Side-chain changes in a minibinder against a HIT family protein

The target was a HIT family protein from Pseudomonadota.

Target sequence: MTYDSGNIFARILAGEAKSHRVYDDEHVLAIMDVMPRADGHTLVLPKAPCADFHTLPADAVPGVFAATQKLADAVKQAFGADGVLVIVRNGSAAGQVVFHMHVHVIPCRQGQPVKRPGHALADDEVLADHARLIREALSRQAAE

Starting binder sequence: SEIEEAARKMSTEDLEELQRFLMIVVIYLYIMLDSNGNGVGGMPAADVRSLMRFLQRVLFTATKVLDENARRAAAQQ

Predicted complex (target, then binder):
Amino acid sequence: MTYDSGNIFARILAGEAKSHRVYDDEHVLAIMDVMPRADGHTLVLPKAPCADFHTLPADAVPGVFAATQKLADAVKQAFGADGVLVIVRNGSAAGQVVFHMHVHVIPCRQGQPVKRPGHALADDEVLADHARLIREALSRQAAE
Amino acid sequence: SEIEEAARKMSTEDLEELQRFLMIVVIYLYIMLDSNGNGVGGMPAADVRSLMRFLQRVLFTATKVLDENARRAAAQQ
């Protein structure tokens, strides 16, 4: 698969589109999903231009996985989750919509099923609030 | 609704394609509207928001029918 750099995540990574950022390091950018399946639904985007997990450069894997772990811990804490879904969808047959690799991190509570993909856009103010809560949780983890 | 009736006449494959297309379009309009602070491609912001609301309704309906189709198929197993 040839990587198309015109995709919306590539534009966000280039600073050409608005996003609600929660974590940024050498290897990844993490942002709020704008159609969240649950409160705190975040996306971990590798900065490497790759369409899916099959094409993620081997040397980027540790940084993406480490960031995913940090985000999973932060959203679990910030939203009082009982568990966290970590999902990568690879190819349209697997439900991939944007062809820049991204890891979904979705907080889950016992007895509360996650919403369907594409359920609704969240309000910007809500996403900004949730992003702040996640950033605060990440800061607490760094101080510990 | 008329949207729901139309969606129920579509194949699962066509609905999946529609869902994917609508998700891309809605997200794109959302991020482009925010990044500009104005409209998109010469369309005023208010018109963009109206279009996004309509497309979200269609997306929600398509997703709902896809979920029902999946449950129906599983029940036939």

Every structure and binding outcome below was predicted by computation, and none was measured.

Relative to the starting design, R20W gave a poorer predicted binder. R20, on binder helix 2, had only grazed target S92, Q96 and V97, yet with tryptophan there the binder could no longer be placed reliably on the target. A rigid ring may not fit where a flexible arginine can bend away, though such light contacts did not establish the cause. The starting design remained the running best.

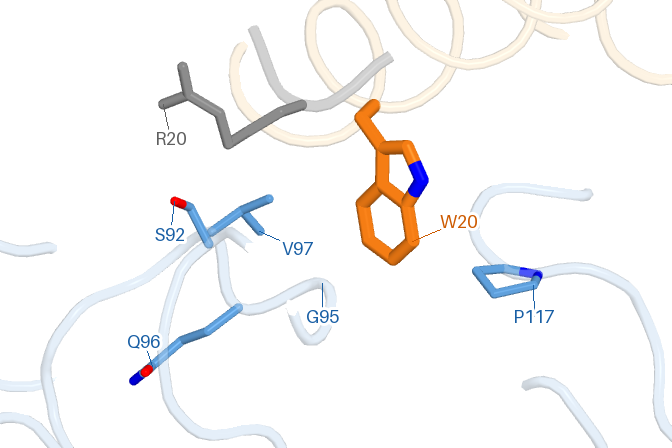
R20W beside target S92, G95, Q96, V97 and P117, with the old side chain in gray, the new one in orange and target residues in blue. Dashes in these pictures mark polar contacts in a single prediction; the description keeps to bonds found in a majority of the models.

When L59Y was applied, contact with the target was expected to weaken. L59, on binder helix 3, had rested against target M35 and G118, and the variant had no dependable bound structure. A glycine lets neighbors come close to the backbone, so this spot may have had too little room for tyrosine. Leucine stayed.

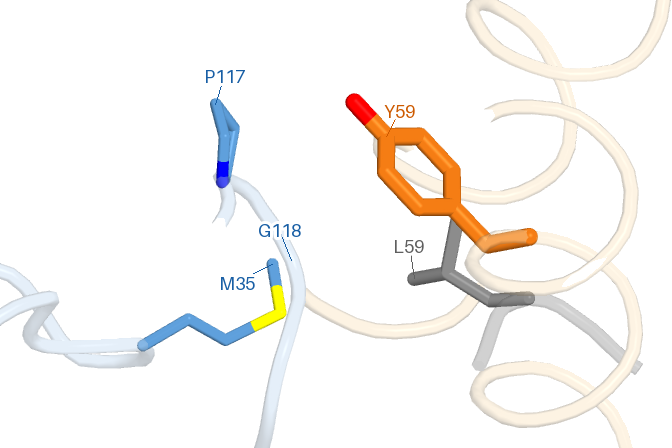
L59Y with target M35, P117 and G118.

Variant I27S+F60S was predicted to lower affinity. On binder helix 2, I27 had covered a hydrophobic patch of target I8, V34 and M35, while F60 on helix 3 had leaned on target H119. With serines in their place, the binding mode became uncertain. Loss of nonpolar surface was a plausible cause, but the two changes could not be separated, and neither was kept.

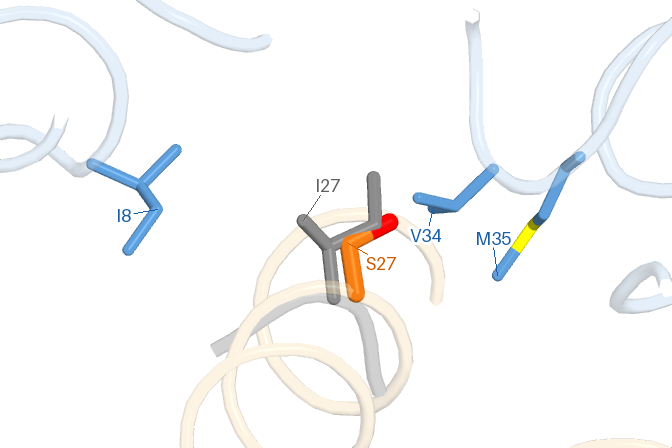
I27S with target I8, V34 and M35.

After Y28G+L59Q, the binder was predicted to bind more loosely, and the pair was dropped. Binder Y28 had lain against target I8, and binder L59 against target M35 and G118. No trustworthy complex emerged for the variant. Glycine removes a side chain and tends to destabilize a helix, while glutamine would bring a polar amide next to the methionine, so either could have contributed.

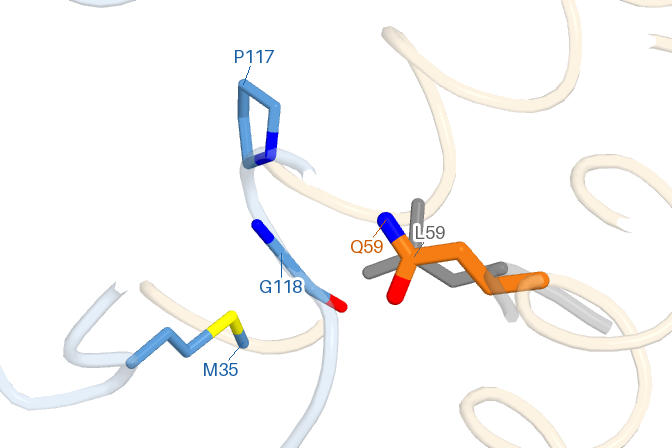
L59Q with target M35, P117 and G118.

I27T+I31L yielded a binder modelled to grip the target about as firmly as the running best. The smaller binder T27 lost target I8 and only brushed V34 and M35. Binder L31 kept target I8 and exchanged A17 for K18, with which it formed a backbone-to-backbone hydrogen bond. Elsewhere, binder M32 reached target I8 and A17, binder M23 left target V97, and binder Q56 lost its hydrogen bond to the target L121 backbone. Gains and losses apparently balanced, and the running best stood.

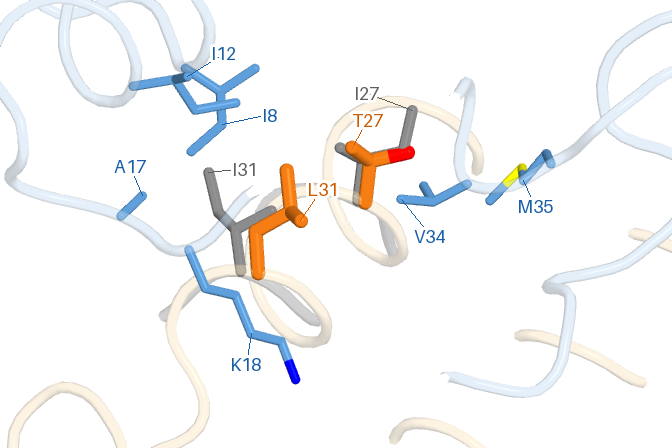
I27T+I31L with target I8, I12, A17, K18, V34 and M35.

Relative to the running best, Y30H+T63Y made a poorer binder in the prediction. Binder Y30 had set its ring against target V34 and L121 and hydrogen-bonded to target D124, while binder T63 had touched target R116. The variant's position on the target was unresolved. The shorter, more polar histidine may have failed to replace tyrosine, or the added bulk at 63 may have interfered. Neither change was retained.

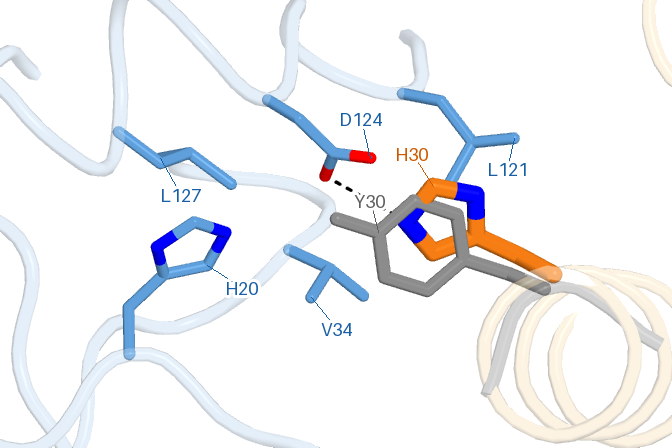
Y30H with target H20, V34, L121, D124 and L127.

When Q19Y+I24W was applied to helix 2, binding was expected to stay about the same. Binder Q19 had scarcely reached target P117, whereas Y19 lay against target R116 and P117 and hydrogen-bonded to the P117 backbone. Binder W24 met target V97, as isoleucine had. Perhaps offsetting the gain, binder Q56 lost its bond to the target L121 backbone, and binder D67 no longer pressed against target R116. The pair was not carried forward.

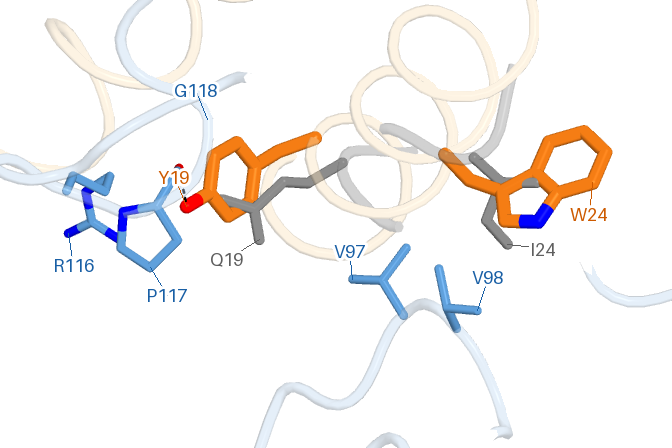
Q19Y+I24W with target V97, V98, R116, P117 and G118.

Variant V26L+S35T was computed to enhance affinity and became the running best. On binder helix 2, L26 met the same target M35 and L121 as valine had, possibly filling the space more fully. Binder S35 had skimmed the target loop from E16 to K18, whereas T35 settled against A17 and hydrogen-bonded to the K18 backbone. Binder M23 also gained target M35, and binder Y30 traded its bond to the target D124 side chain for bonds to the backbone of A122 and D124. Both modest enlargements could have improved the fit, but neither was tried alone.

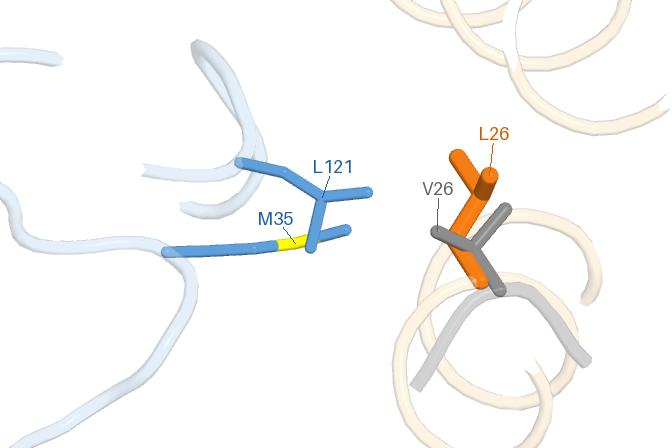
V26L with target M35 and L121.

After T63Q, the binder was predicted to bind much as before. On binder helix 3, threonine's contact with target R116 gave way to hydrogen bonds from the longer glutamine to the backbone of target P117 and G118. Binder L59 meanwhile lost target G118. This looked like an even exchange of packing for polar contact, and T63 stayed in the running best.

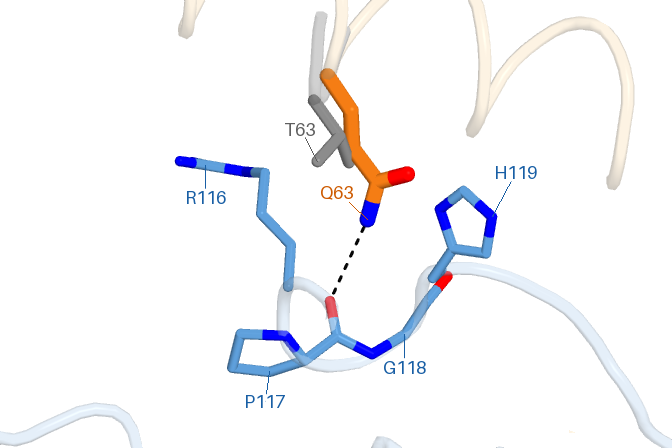
T63Q with target R116, P117, G118 and H119.

R20Y+T35R yielded a binder expected to grip the target far less firmly, and it was set aside. In the running best, R20 had lain against target S92 and V97, and T35 had fitted against target A17 while bonding to the K18 backbone. The variant gave no reliable bound arrangement. An aromatic residue at 20 echoed R20W, but a long, charged arginine could also have disrupted the close fit at 35.

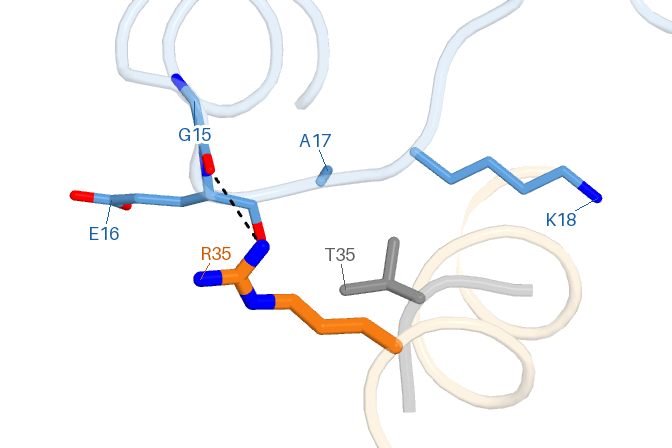
T35R with target G15, E16, A17 and K18.

Relative to the running best, M23Y+Y28F gave a much poorer predicted binder and was not kept. Binder M23 had nestled among target M35, V97, P117 and G118, and binder Y28 had touched target I8. The new complex was too uncertain to read. Y28F removed only a hydroxyl, so a stiff ring in place of the enclosed, flexible methionine seemed the likelier cause, although no variant isolated it.

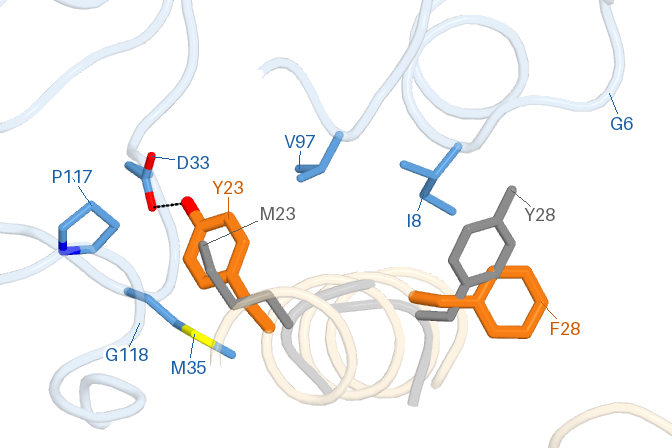
M23Y+Y28F with target G6, I8, D33, M35, V97, P117 and G118.

When D34F was applied, contact with the target was predicted to strengthen greatly. D34, on binder helix 2, had held a negative charge near target D124, itself negative. Phenylalanine instead lay against target K18, S19, H20 and D124. Binder Y30 regained its bond to the target D124 side chain and binder T35 drew against target K18, although binder Q19 lost a bond to the target P117 backbone. The change probably both relieved repulsion and filled unused space. It became the running best.

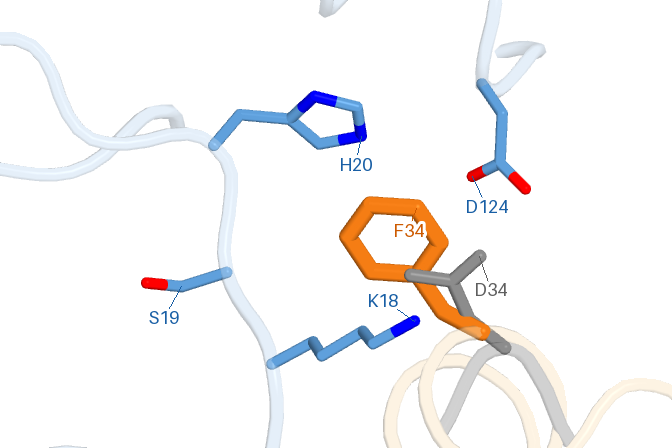
D34F with target K18, S19, H20 and D124.

Variant F60N was modelled as affinity-enhancing and was carried forward. By this stage binder F60 made only glancing contact with target R116 and H119, and N60 was similarly light on target G118 and H119. Nearby, binder Q56 gained a hydrogen bond to the target G118 backbone, while binder R20, M23 and D67 lost packing against target V97, M35 and R116, respectively. A small polar residue may have suited this loop better than an underused ring, but the contacts did not clearly explain the gain.

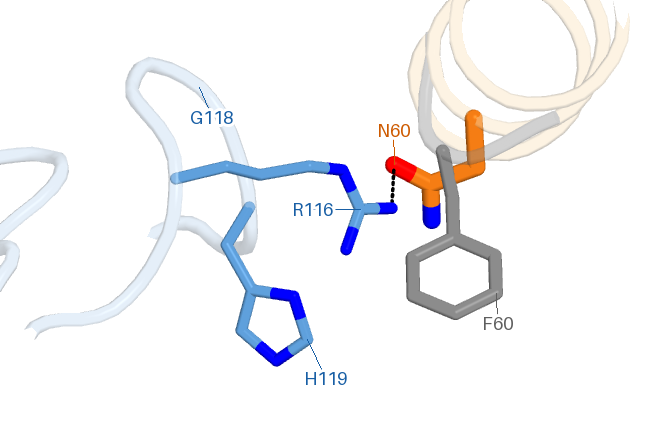
F60N with target R116, G118 and H119.

After I27N+I31V, the binder was expected to bind far more loosely, and the running best was unchanged. Binder I27 had pressed against target V34, whereas N27 only skirted target I8, V34 and M35. Binder V31 preserved isoleucine's contacts with target I8 and I12. This pointed toward the cost of an amide facing a hydrophobic patch, without excluding a role for valine. The less polar threonine had been tolerated at 27, though alongside I31L and new contacts elsewhere.

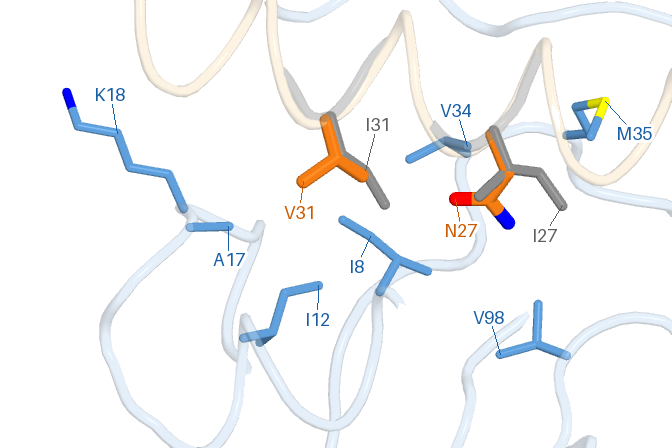
I27N+I31V with target I8, I12, A17, K18, V34, M35 and V98.

T63Q, now on a design carrying D34F and F60N, yielded a binder predicted to grip about as firmly as the running best. Binder Q63 lay along target R116, which threonine had hardly reached, and binder R20 recovered target V97. The added packing apparently counted for little, and the change was not adopted in this variant.

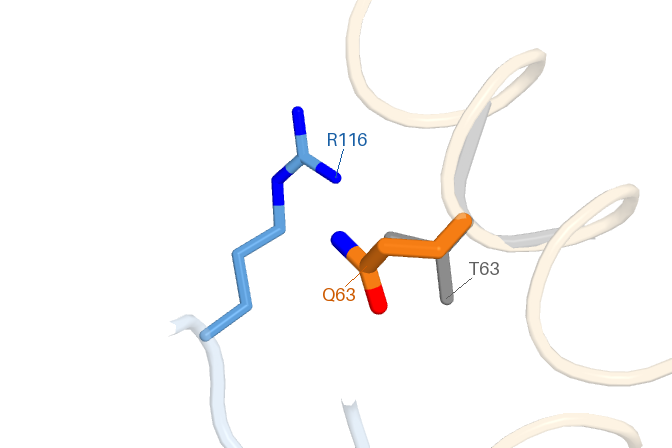
T63Q with target R116.

Relative to the running best, Q19E made a roughly equivalent binder in the prediction. Neither glutamine nor glutamate at this helix 2 position kept up a consistent contact with the target, so the new charge seemed to have no partner. The running best stayed as it was.

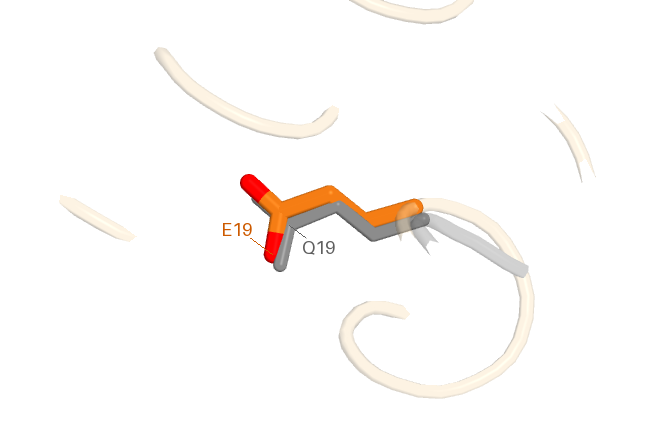
Q19E, with no target residue near enough to be drawn.

When Y28K+Y30W was applied, binding was expected to weaken sharply. Binder Y28 had lightly touched target I8 and R11, and K28 found no lasting contact. Binder W30 kept target V34, L121 and L127 and the bond to the A122 backbone, and it lay against target H20 and D124, but tyrosine's hydrogen bonds to D124 were gone. Binder I31 also lost target I12, and binder M32 lost target R11. The larger ring may have cost polar bonds and shifted the helix, though the lysine could have shared responsibility. The pair was dropped.

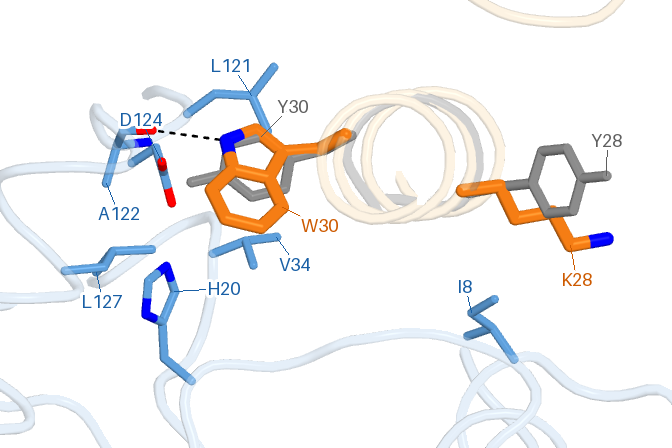
Y28K+Y30W with target I8, H20, V34, L121, A122, D124 and L127.

Variant Q19E+T63Q was predicted to enhance affinity and became the running best. From binder helix 2, the previously unengaged position 19 now formed a salt bridge with target R116. From helix 3, Q63 lay against the same arginine, which threonine had only grazed, and hydrogen-bonded to the target P117 backbone. Each change alone had been neutral on this same design, which suggested cooperation, perhaps with glutamine holding the arginine within reach of glutamate.

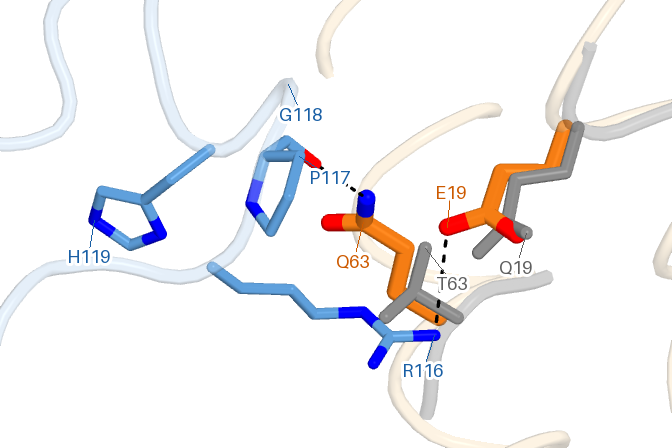
Q19E+T63Q with target R116, P117, G118 and H119.

After Y30L, the binder was computed to bind much more loosely, so tyrosine was retained. Binder L30 still touched target V34 and L121 but could not hydrogen-bond to target D124, and binder M52 lost target L121. Hydrophobic contact alone seemed insufficient here. Together with the histidine and tryptophan variants, this suggested that the site favored tyrosine's particular combination of ring size and hydroxyl.

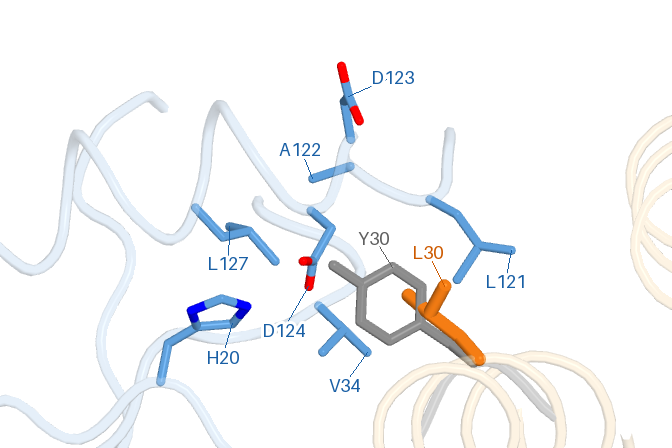
Y30L with target H20, V34, L121, A122, D123, D124 and L127.

The best design overall carried Q19E+V26L+D34F+S35T+F60N+T63Q. It was predicted to bind far better than the start, and its interface was modelled with confidence.

Final binder sequence: SEIEEAARKMSTEDLEELERFLMIVLIYLYIMLFTNGNGVGGMPAADVRSLMRFLQRVLNTAQKVLDENARRAAAQQ

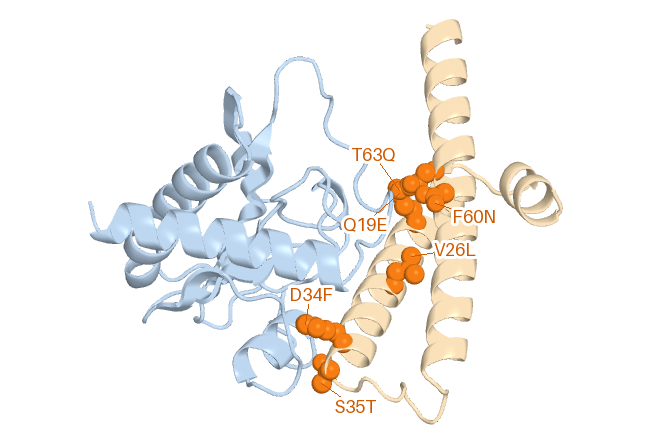
The whole final complex, with the target in pale blue, the binder in pale orange and side chains that differ from the start as orange spheres.

Against this target, the predictions favored a binder whose helix 2 presented a closely fitted nonpolar face: flexible M23 by target V97, P117 and G118, aliphatic L26 and I27 over target V34, M35 and L121, and I31 against target I8 and I12. Further along, they favored tyrosine at binder position 30 to bond with target D124, an uncharged aromatic ring at 34 against target K18 to H20, and a small threonine at 35, introduced together with L26, beside the target K18 backbone.

Around the target loop from R116 to L121, the favored binder residues were mostly polar. E19 and Q63 together engaged target R116, alongside a salt bridge from binder D67, while binder Q56 and N60 bonded to the loop's backbone and L59 supplied a compact nonpolar contact. The predictions argued against a negative charge at binder position 34, replacing Y30, and bulky rings at 20 or 59. On the less certain evidence of paired changes, they also disfavored a ring at 23 and serine or asparagine at 27.